An arginine with glutamates nearby gives this site its character: opposite charges lie together on a surface of helices and loops. The target is the DNA-binding region of a methylated-DNA-protein-cysteine S-methyltransferase from Luminiphilus syltensis, and the binder is a nanobody, numbered sequentially along its chain. All structures are modelled, and every verdict on binding is a prediction drawn from them rather than a measurement.

Target: MSTLLDPTRVHTVVARIPEGRVASYGQIAELAGYPRRARWIGKVLSAIPSDSALPWHRVIASSGQITCPRAQDAAQRLKAEGVSVSKRRVSLTRYRWQP

Starting nanobody: QVQLVESGGGLVQAGGSLRLSCTASGYSFTVGTMAWYRQAPGKERELVAAISRSGSTYYADSVKGRFTISRDNTKNTVSLQMDSLKPEDTAVYYCNAYVRFRSSGVSGSFWGQGTQVTVSS

Predicted structure:
Amino acid sequence: MSTLLDPTRVHTVVARIPEGRVASYGQIAELAGYPRRARWIGKVLSAIPSDSALPWHRVIASSGQITCPRAQDAAQRLKAEGVSVSKRRVSLTRYRWQP
Amino acid sequence: QVQLVESGGGLVQAGGSLRLSCTASGYSFTVGTMAWYRQAPGKERELVAAISRSGSTYYADSVKGRFTISRDNTKNTVSLQMDSLKPEDTAVYYCNAYVRFRSSGVSGSFWGQGTQVTVSS
Repeated sequence: MSTLLDPTRVHTVVARIPEGRVASYGQIAELAGYPRRARWIGKVLSAIPSDSALPWHRVIASSGQITCPRAQDAAQRLKAEGVSVSKRRVSLTRYRWQP
Repeated sequence: QVQLVESGGGLVQAGGSLRLSCTASGYSFTVGTMAWYRQAPGKERELVAAISRSGSTYYADSVKGRFTISRDNTKNTVSLQMDSLKPEDTAVYYCNAYVRFRSSGVSGSFWGQGTQVTVSS
């Protein structure tokens, strides 16, 4: 039916990430039905207002780095959730969301 | 709908104490991590302290040893005991909570309106 990129699908997937867990941009892309569109996921998430209820801070690079423009804010939010953050880096081995 | 209501702010002399409180109200949700942030004039909002549902805590270095966060899960209330207050603690303090809605499993972040804390020298 539709093959258009729909940011709402991205928002729906991101909203399900539990506190204390993280997902990579590639993981979100796959779950939203847009495999290999990780860069586009980054664009969608960067457009979310900083005061949004969506947990945009729980999405990080596959390397474990917090690469979003609001990286300091994201790091603080993850620390508040009990995620170990060092030099804007998070262990995906320890914290990856496994839905 | 989730509403966070802060109380306990005010004016206090340096060396004094204040206790902030925040209650998350609404229906059909579980409250996860609760946190206090603060924002001083001309500065970015910063995390002060956080407490998980299980009671694990985080404190910013600037407040360790002076502030104590606690929570009452039956009332969905988080408190911040602030002792040995300094003028640099002057800020608007905001309550923040992550909730999970029972029906959808969706989580969301909510903020209070803030309460002013002013510490005079």

The arginine is the target's R58, and the glutamates are its E19 and E81. The nanobody's CDR3 runs past target residues A15, R16, A53, H57 and R58, while CDR1, CDR2 and the framework meet E19, Q76, K79 and A80. Edits always refer to the nanobody, and the starting design is the first lead.

## Positions 98 and 108

Mutant Y98->M + G108->T is predicted to be a poorer binder than the current lead. In CDR3, Y98 rests against the target's H57 and G108 grazes its A53. The mutant has no reliable pose, so the loss cannot be traced to either edit.

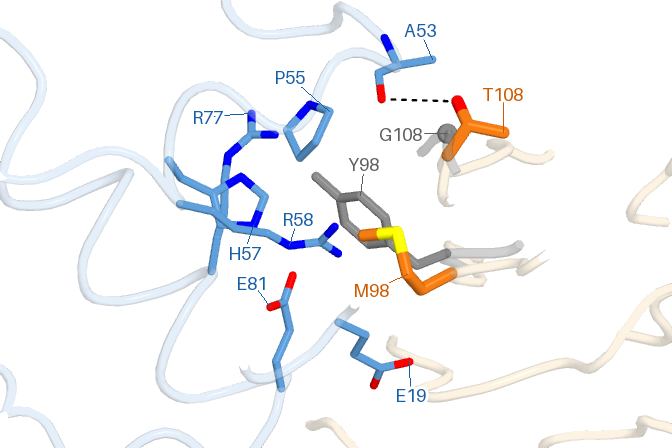
Y98->M + G108->T near target A53, H57 and R58, with old side chains gray, new ones orange and target residues blue. In every panel, a dashed line is a polar contact in that particular model; the discussion ignores those that don't recur across predictions.

## Position 33

With T33->F, predicted binding falls sharply. This CDR1 threonine hydrogen-bonds to the target's E19, through both backbone and side chain, and lies against A80. No dependable complex emerges with phenylalanine, which lacks the hydroxyl and may be too large here.

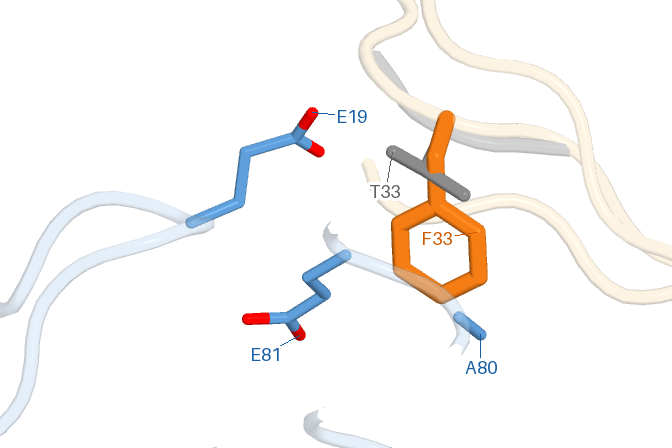
T33->F laid onto the earlier design's pose, beside target E19, A80 and E81.

## Positions 98 and 104

Once Y98->E + S104->T is introduced, the modelled interaction strengthens, and both edits are carried forward. E98 trades contact with the target's H57 for a salt bridge to R58, despite the like charges of E19 and E81 nearby. T104 loses the backbone hydrogen bond to target R16 in this model, and the binder's F110 takes over from S109 in packing against A53. The salt bridge is the likeliest source of the gain, though neither edit is tested alone.

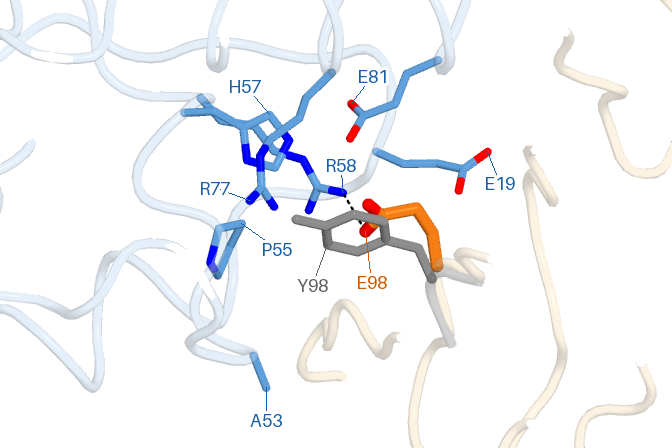
Y98->E among target E19, H57, R58 and E81.

## Position 52

S52->P is a large predicted gain for binding and joins the lead. Neither residue at this CDR2 position keeps contact with the target, so the contacts offer no explanation. Proline restricts the backbone and may steady the loop.

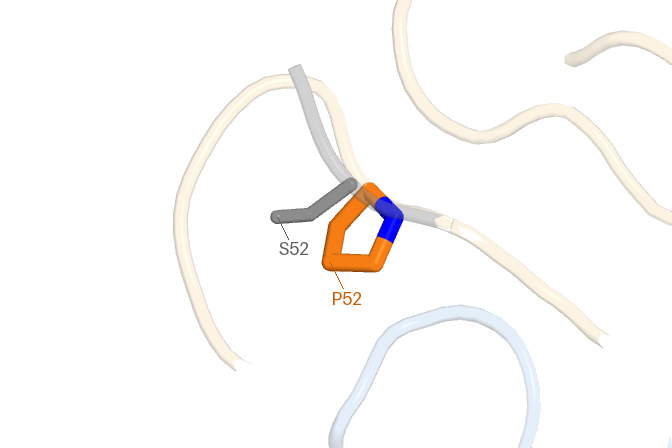
S52->P, with no target residue close enough to be drawn.

## Position 110

Mutant F110->L behaves in the model as a weaker binder. The CDR3 phenylalanine sits against the target's A53, which leucine only brushes. Binder V106 also loses its contact with A15, and a new hydrogen bond from S109 to target R77 apparently fails to compensate.

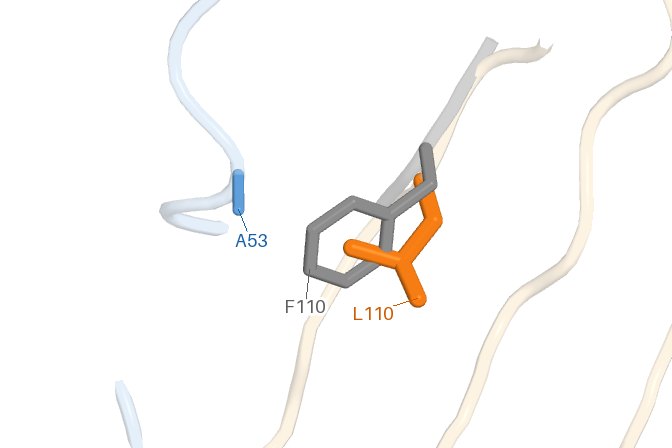
F110->L beside target A53.

## Position 108

Making G108->L lowers the expected affinity. Leucine turns a glancing contact with the target's A53 into packing against A53 and L54, and binder T104 gains a backbone hydrogen bond to R16. However, S107 loses its bond to the backbone of target I17, suggesting that the added bulk shifts the loop.

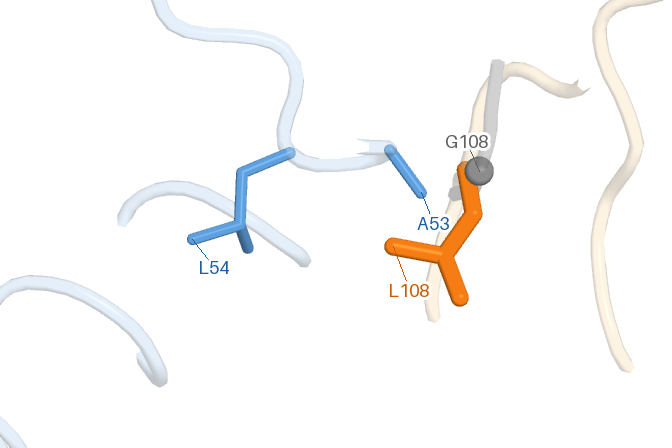
G108->L against target A53 and L54.

## Positions 104 and 107

After T104->S + S107->G, the predicted interaction weakens. Position 104 gives up only a faint contact with the target's R16. Glycine at 107 keeps the backbone pairing with target A15 but loses serine's hydrogen bonds to R58 and the I17 backbone, probably the greater cost.

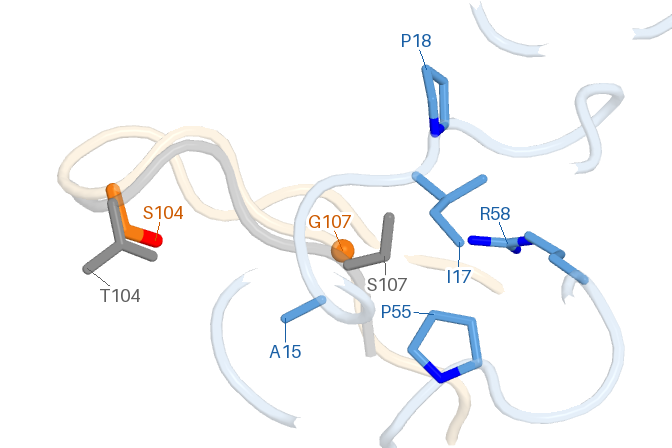
T104->S + S107->G, shown with target A15, I17 and R58.

## Position 107

S107->A is a large loss for predicted binding. Alanine also retains the backbone pairing with target A15 while losing the bonds to I17 and R58. Because only the hydroxyl is removed, this mutant points to the value of a hydrogen-bonding side chain here.

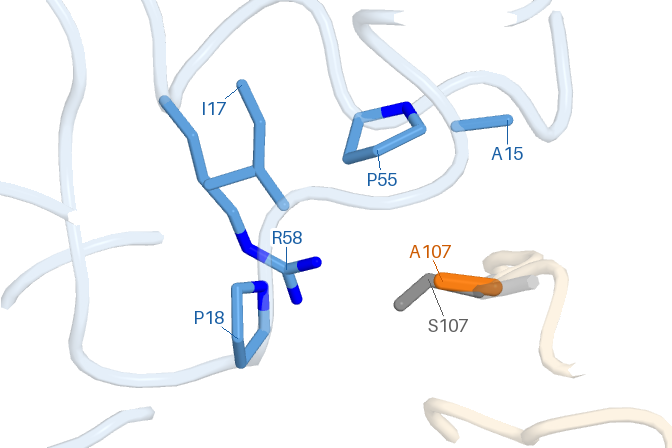
S107->A near target A15, I17 and R58.

## Positions 33 and 50

Mutant T33->K + A50->V is modelled as a far poorer binder. Both original residues lie against the target's A80, and T33 also bonds to E19. Lysine might seem suited to that glutamate, but no reliable pose is found. Crowding around A80 is plausible, since both replacements are larger.

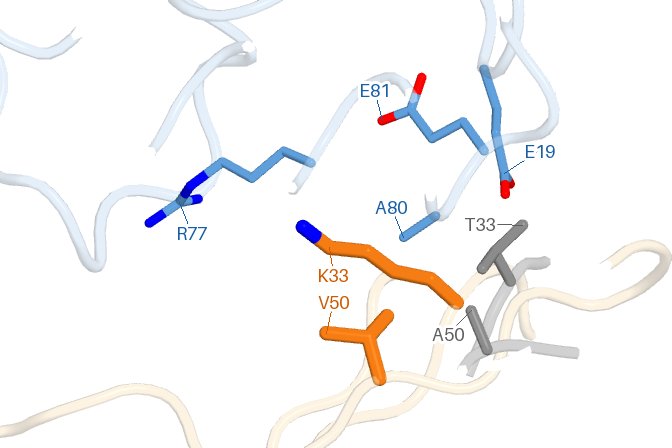
T33->K + A50->V around target E19, A80 and E81.

## Positions 30 and 98

With T30->I + E98->H, predicted binding goes down. Position 30, in CDR1, has no lasting target contact before or after. H98 hydrogen-bonds to the target's R58 and E81 and rests against the latter, but the salt bridge is gone. Charge pairing may be worth more than these new contacts, although I30 could contribute to the loss.

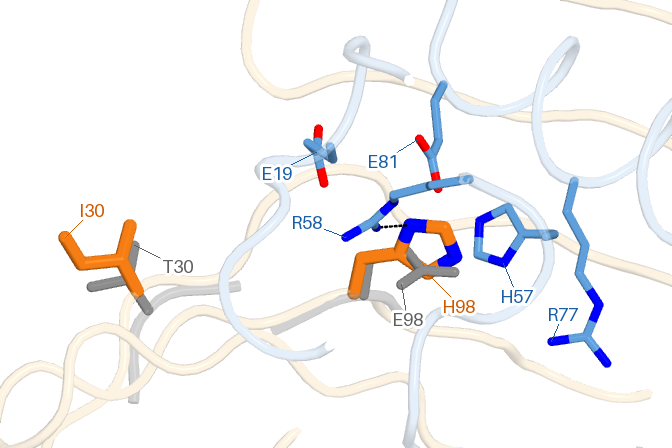
T30->I + E98->H, shown with target H57, R58 and E81.

## Position 109

Once S109->D is introduced, the computed interaction weakens greatly. This CDR3 serine nestles against the target's A53, and their backbones share a hydrogen bond. Aspartate yields no trustworthy pose, perhaps because a larger, charged group fits badly where the chains approach so closely.

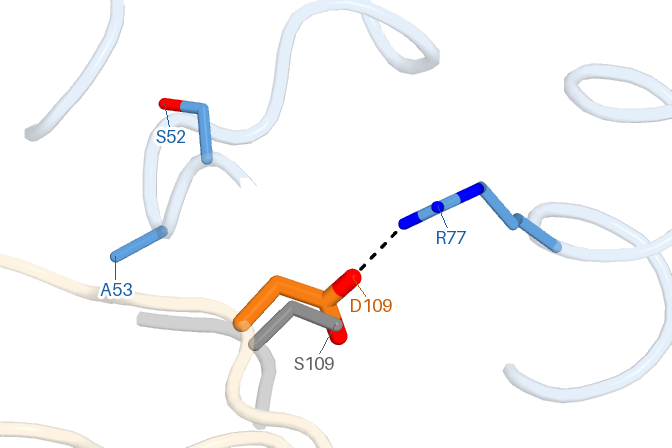
S109->D near target S52, A53 and R77.

## Positions 32 and 109

G32->L + S109->F is a heavy predicted loss. G32, in CDR1, skims the target's E19, while S109 pairs with A53. Both edits add considerable bulk, and with no settled pose their effects cannot be separated.

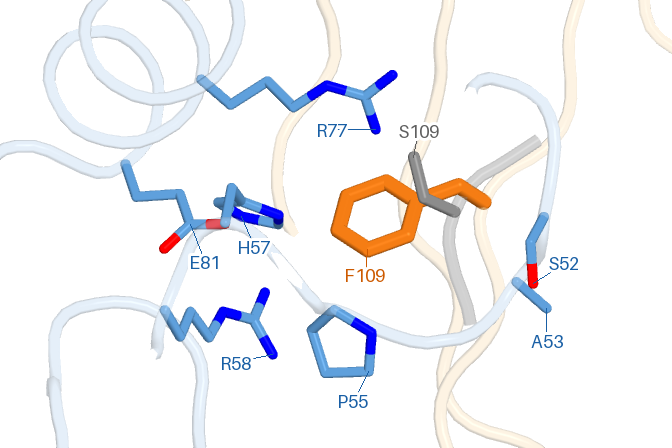
S109->F among target A53, P55, H57 and R77.

## Position 98

Mutant E98->D is predicted to bind about as well as the current lead, which keeps its glutamate. Aspartate preserves the salt bridge with the target's R58, and its like-charged neighbour is E19 instead of E81. Charge seems to matter more than side-chain length.

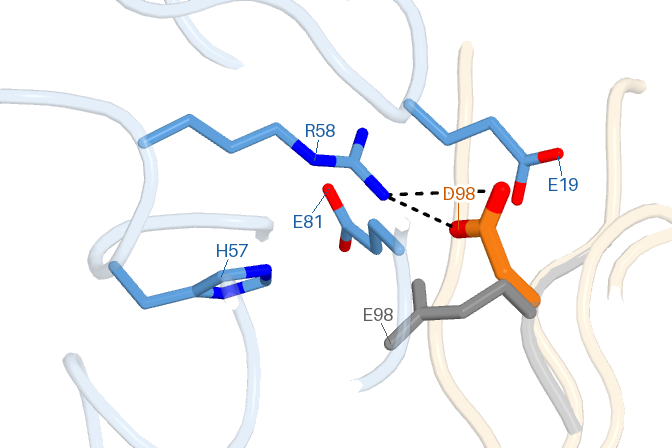
E98->D near target E19, R58 and E81.

## Positions 50 and 109

Making A50->Y + S109->M sends expected binding steeply down. The small originals fit against the target's A80 and A53, respectively, and the mutant has no credible pose. Either enlargement could be responsible.

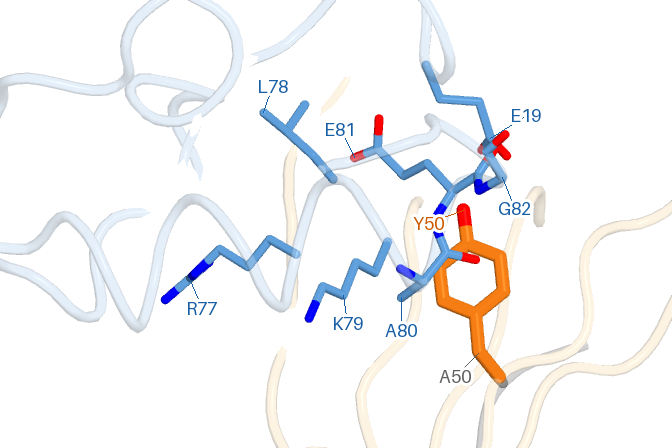
A50->Y laid onto the earlier design's pose, beside target K79, A80 and E81.

## Positions 102 and 107

After R102->L + S107->N, the predicted interaction strengthens, and this mutant becomes the current lead. CDR3 position 102 holds no persistent target contact with either residue. N107 keeps the backbone pairing with target A15 and the bond to I17, and its amide adds a bond to the A15 backbone. The bond from 107 to R58 disappears, as does binder V106's contact with A15. Bonding to the target's backbone may therefore be the main role of 107, though L102 could share the credit.

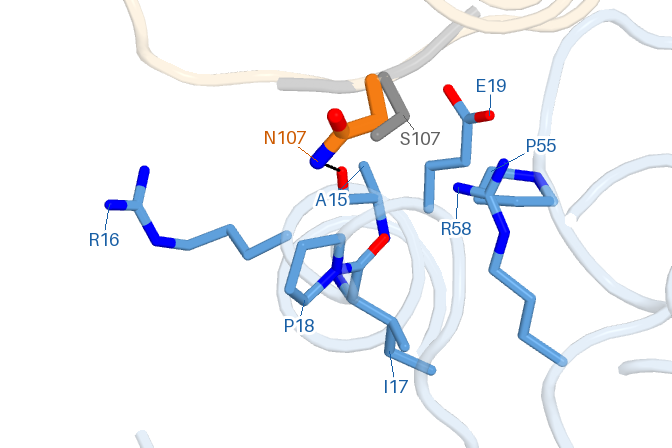
S107->N beside target A15, I17 and R58.

## Position 105

G105->P is binding-neutral in the prediction and is not retained. In CDR3, glycine lightly touches the target's A15 and R16, and proline only R16, so little contact is at stake.

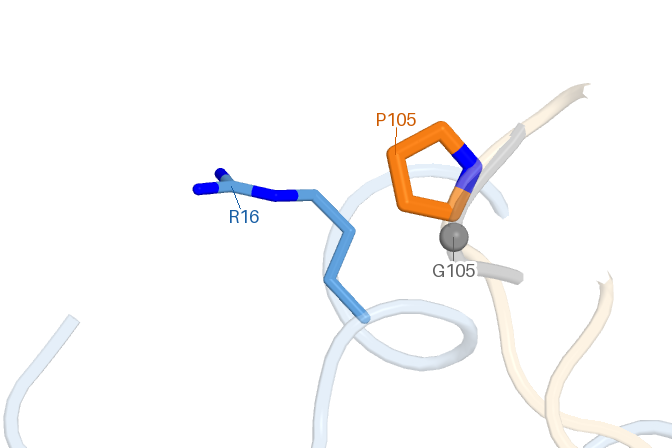
G105->P beside target R16.

## The resulting design

The best design carries S52->P + Y98->E + R102->L + S104->T + S107->N and is predicted to bind far better than the start, with a confidently modelled interface.

Final nanobody: QVQLVESGGGLVQAGGSLRLSCTASGYSFTVGTMAWYRQAPGKERELVAAIPRSGSTYYADSVKGRFTISRDNTKNTVSLQMDSLKPEDTAVYYCNAEVRFLSTGVNGSFWGQGTQVTVSS

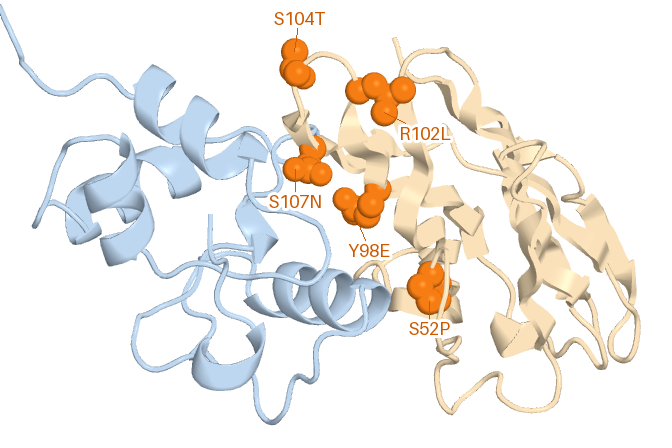
The final complex, with the target pale blue, the binder pale orange and side chains that differ from the start as orange spheres.

## What the target asks of a binder

The predictions favor an acidic residue at binder position 98, glutamate or aspartate, paired with target R58. At 107 they favor asparagine or serine, able to hydrogen-bond to the target's backbone around A15 and I17. Target A53 is best met by a small serine at 109 and a phenylalanine at 110, with glycine kept at 108. Proline is favored at binder position 52, although it makes no steady contact.

Elsewhere, binder T33 bonds to target E19 and joins A50 and L47 around A80. In the final model, framework R45 forms a salt bridge with target D73, R45 and L47 make backbone hydrogen bonds with Q76, and W111 lies against R77, though none of these framework positions is varied.

The predictions argue against removing the polar side chain at 107 or enlarging the residues at 33, 108 and 109. Bulk at 32 and 50 is also suspect, but is tested only alongside other edits.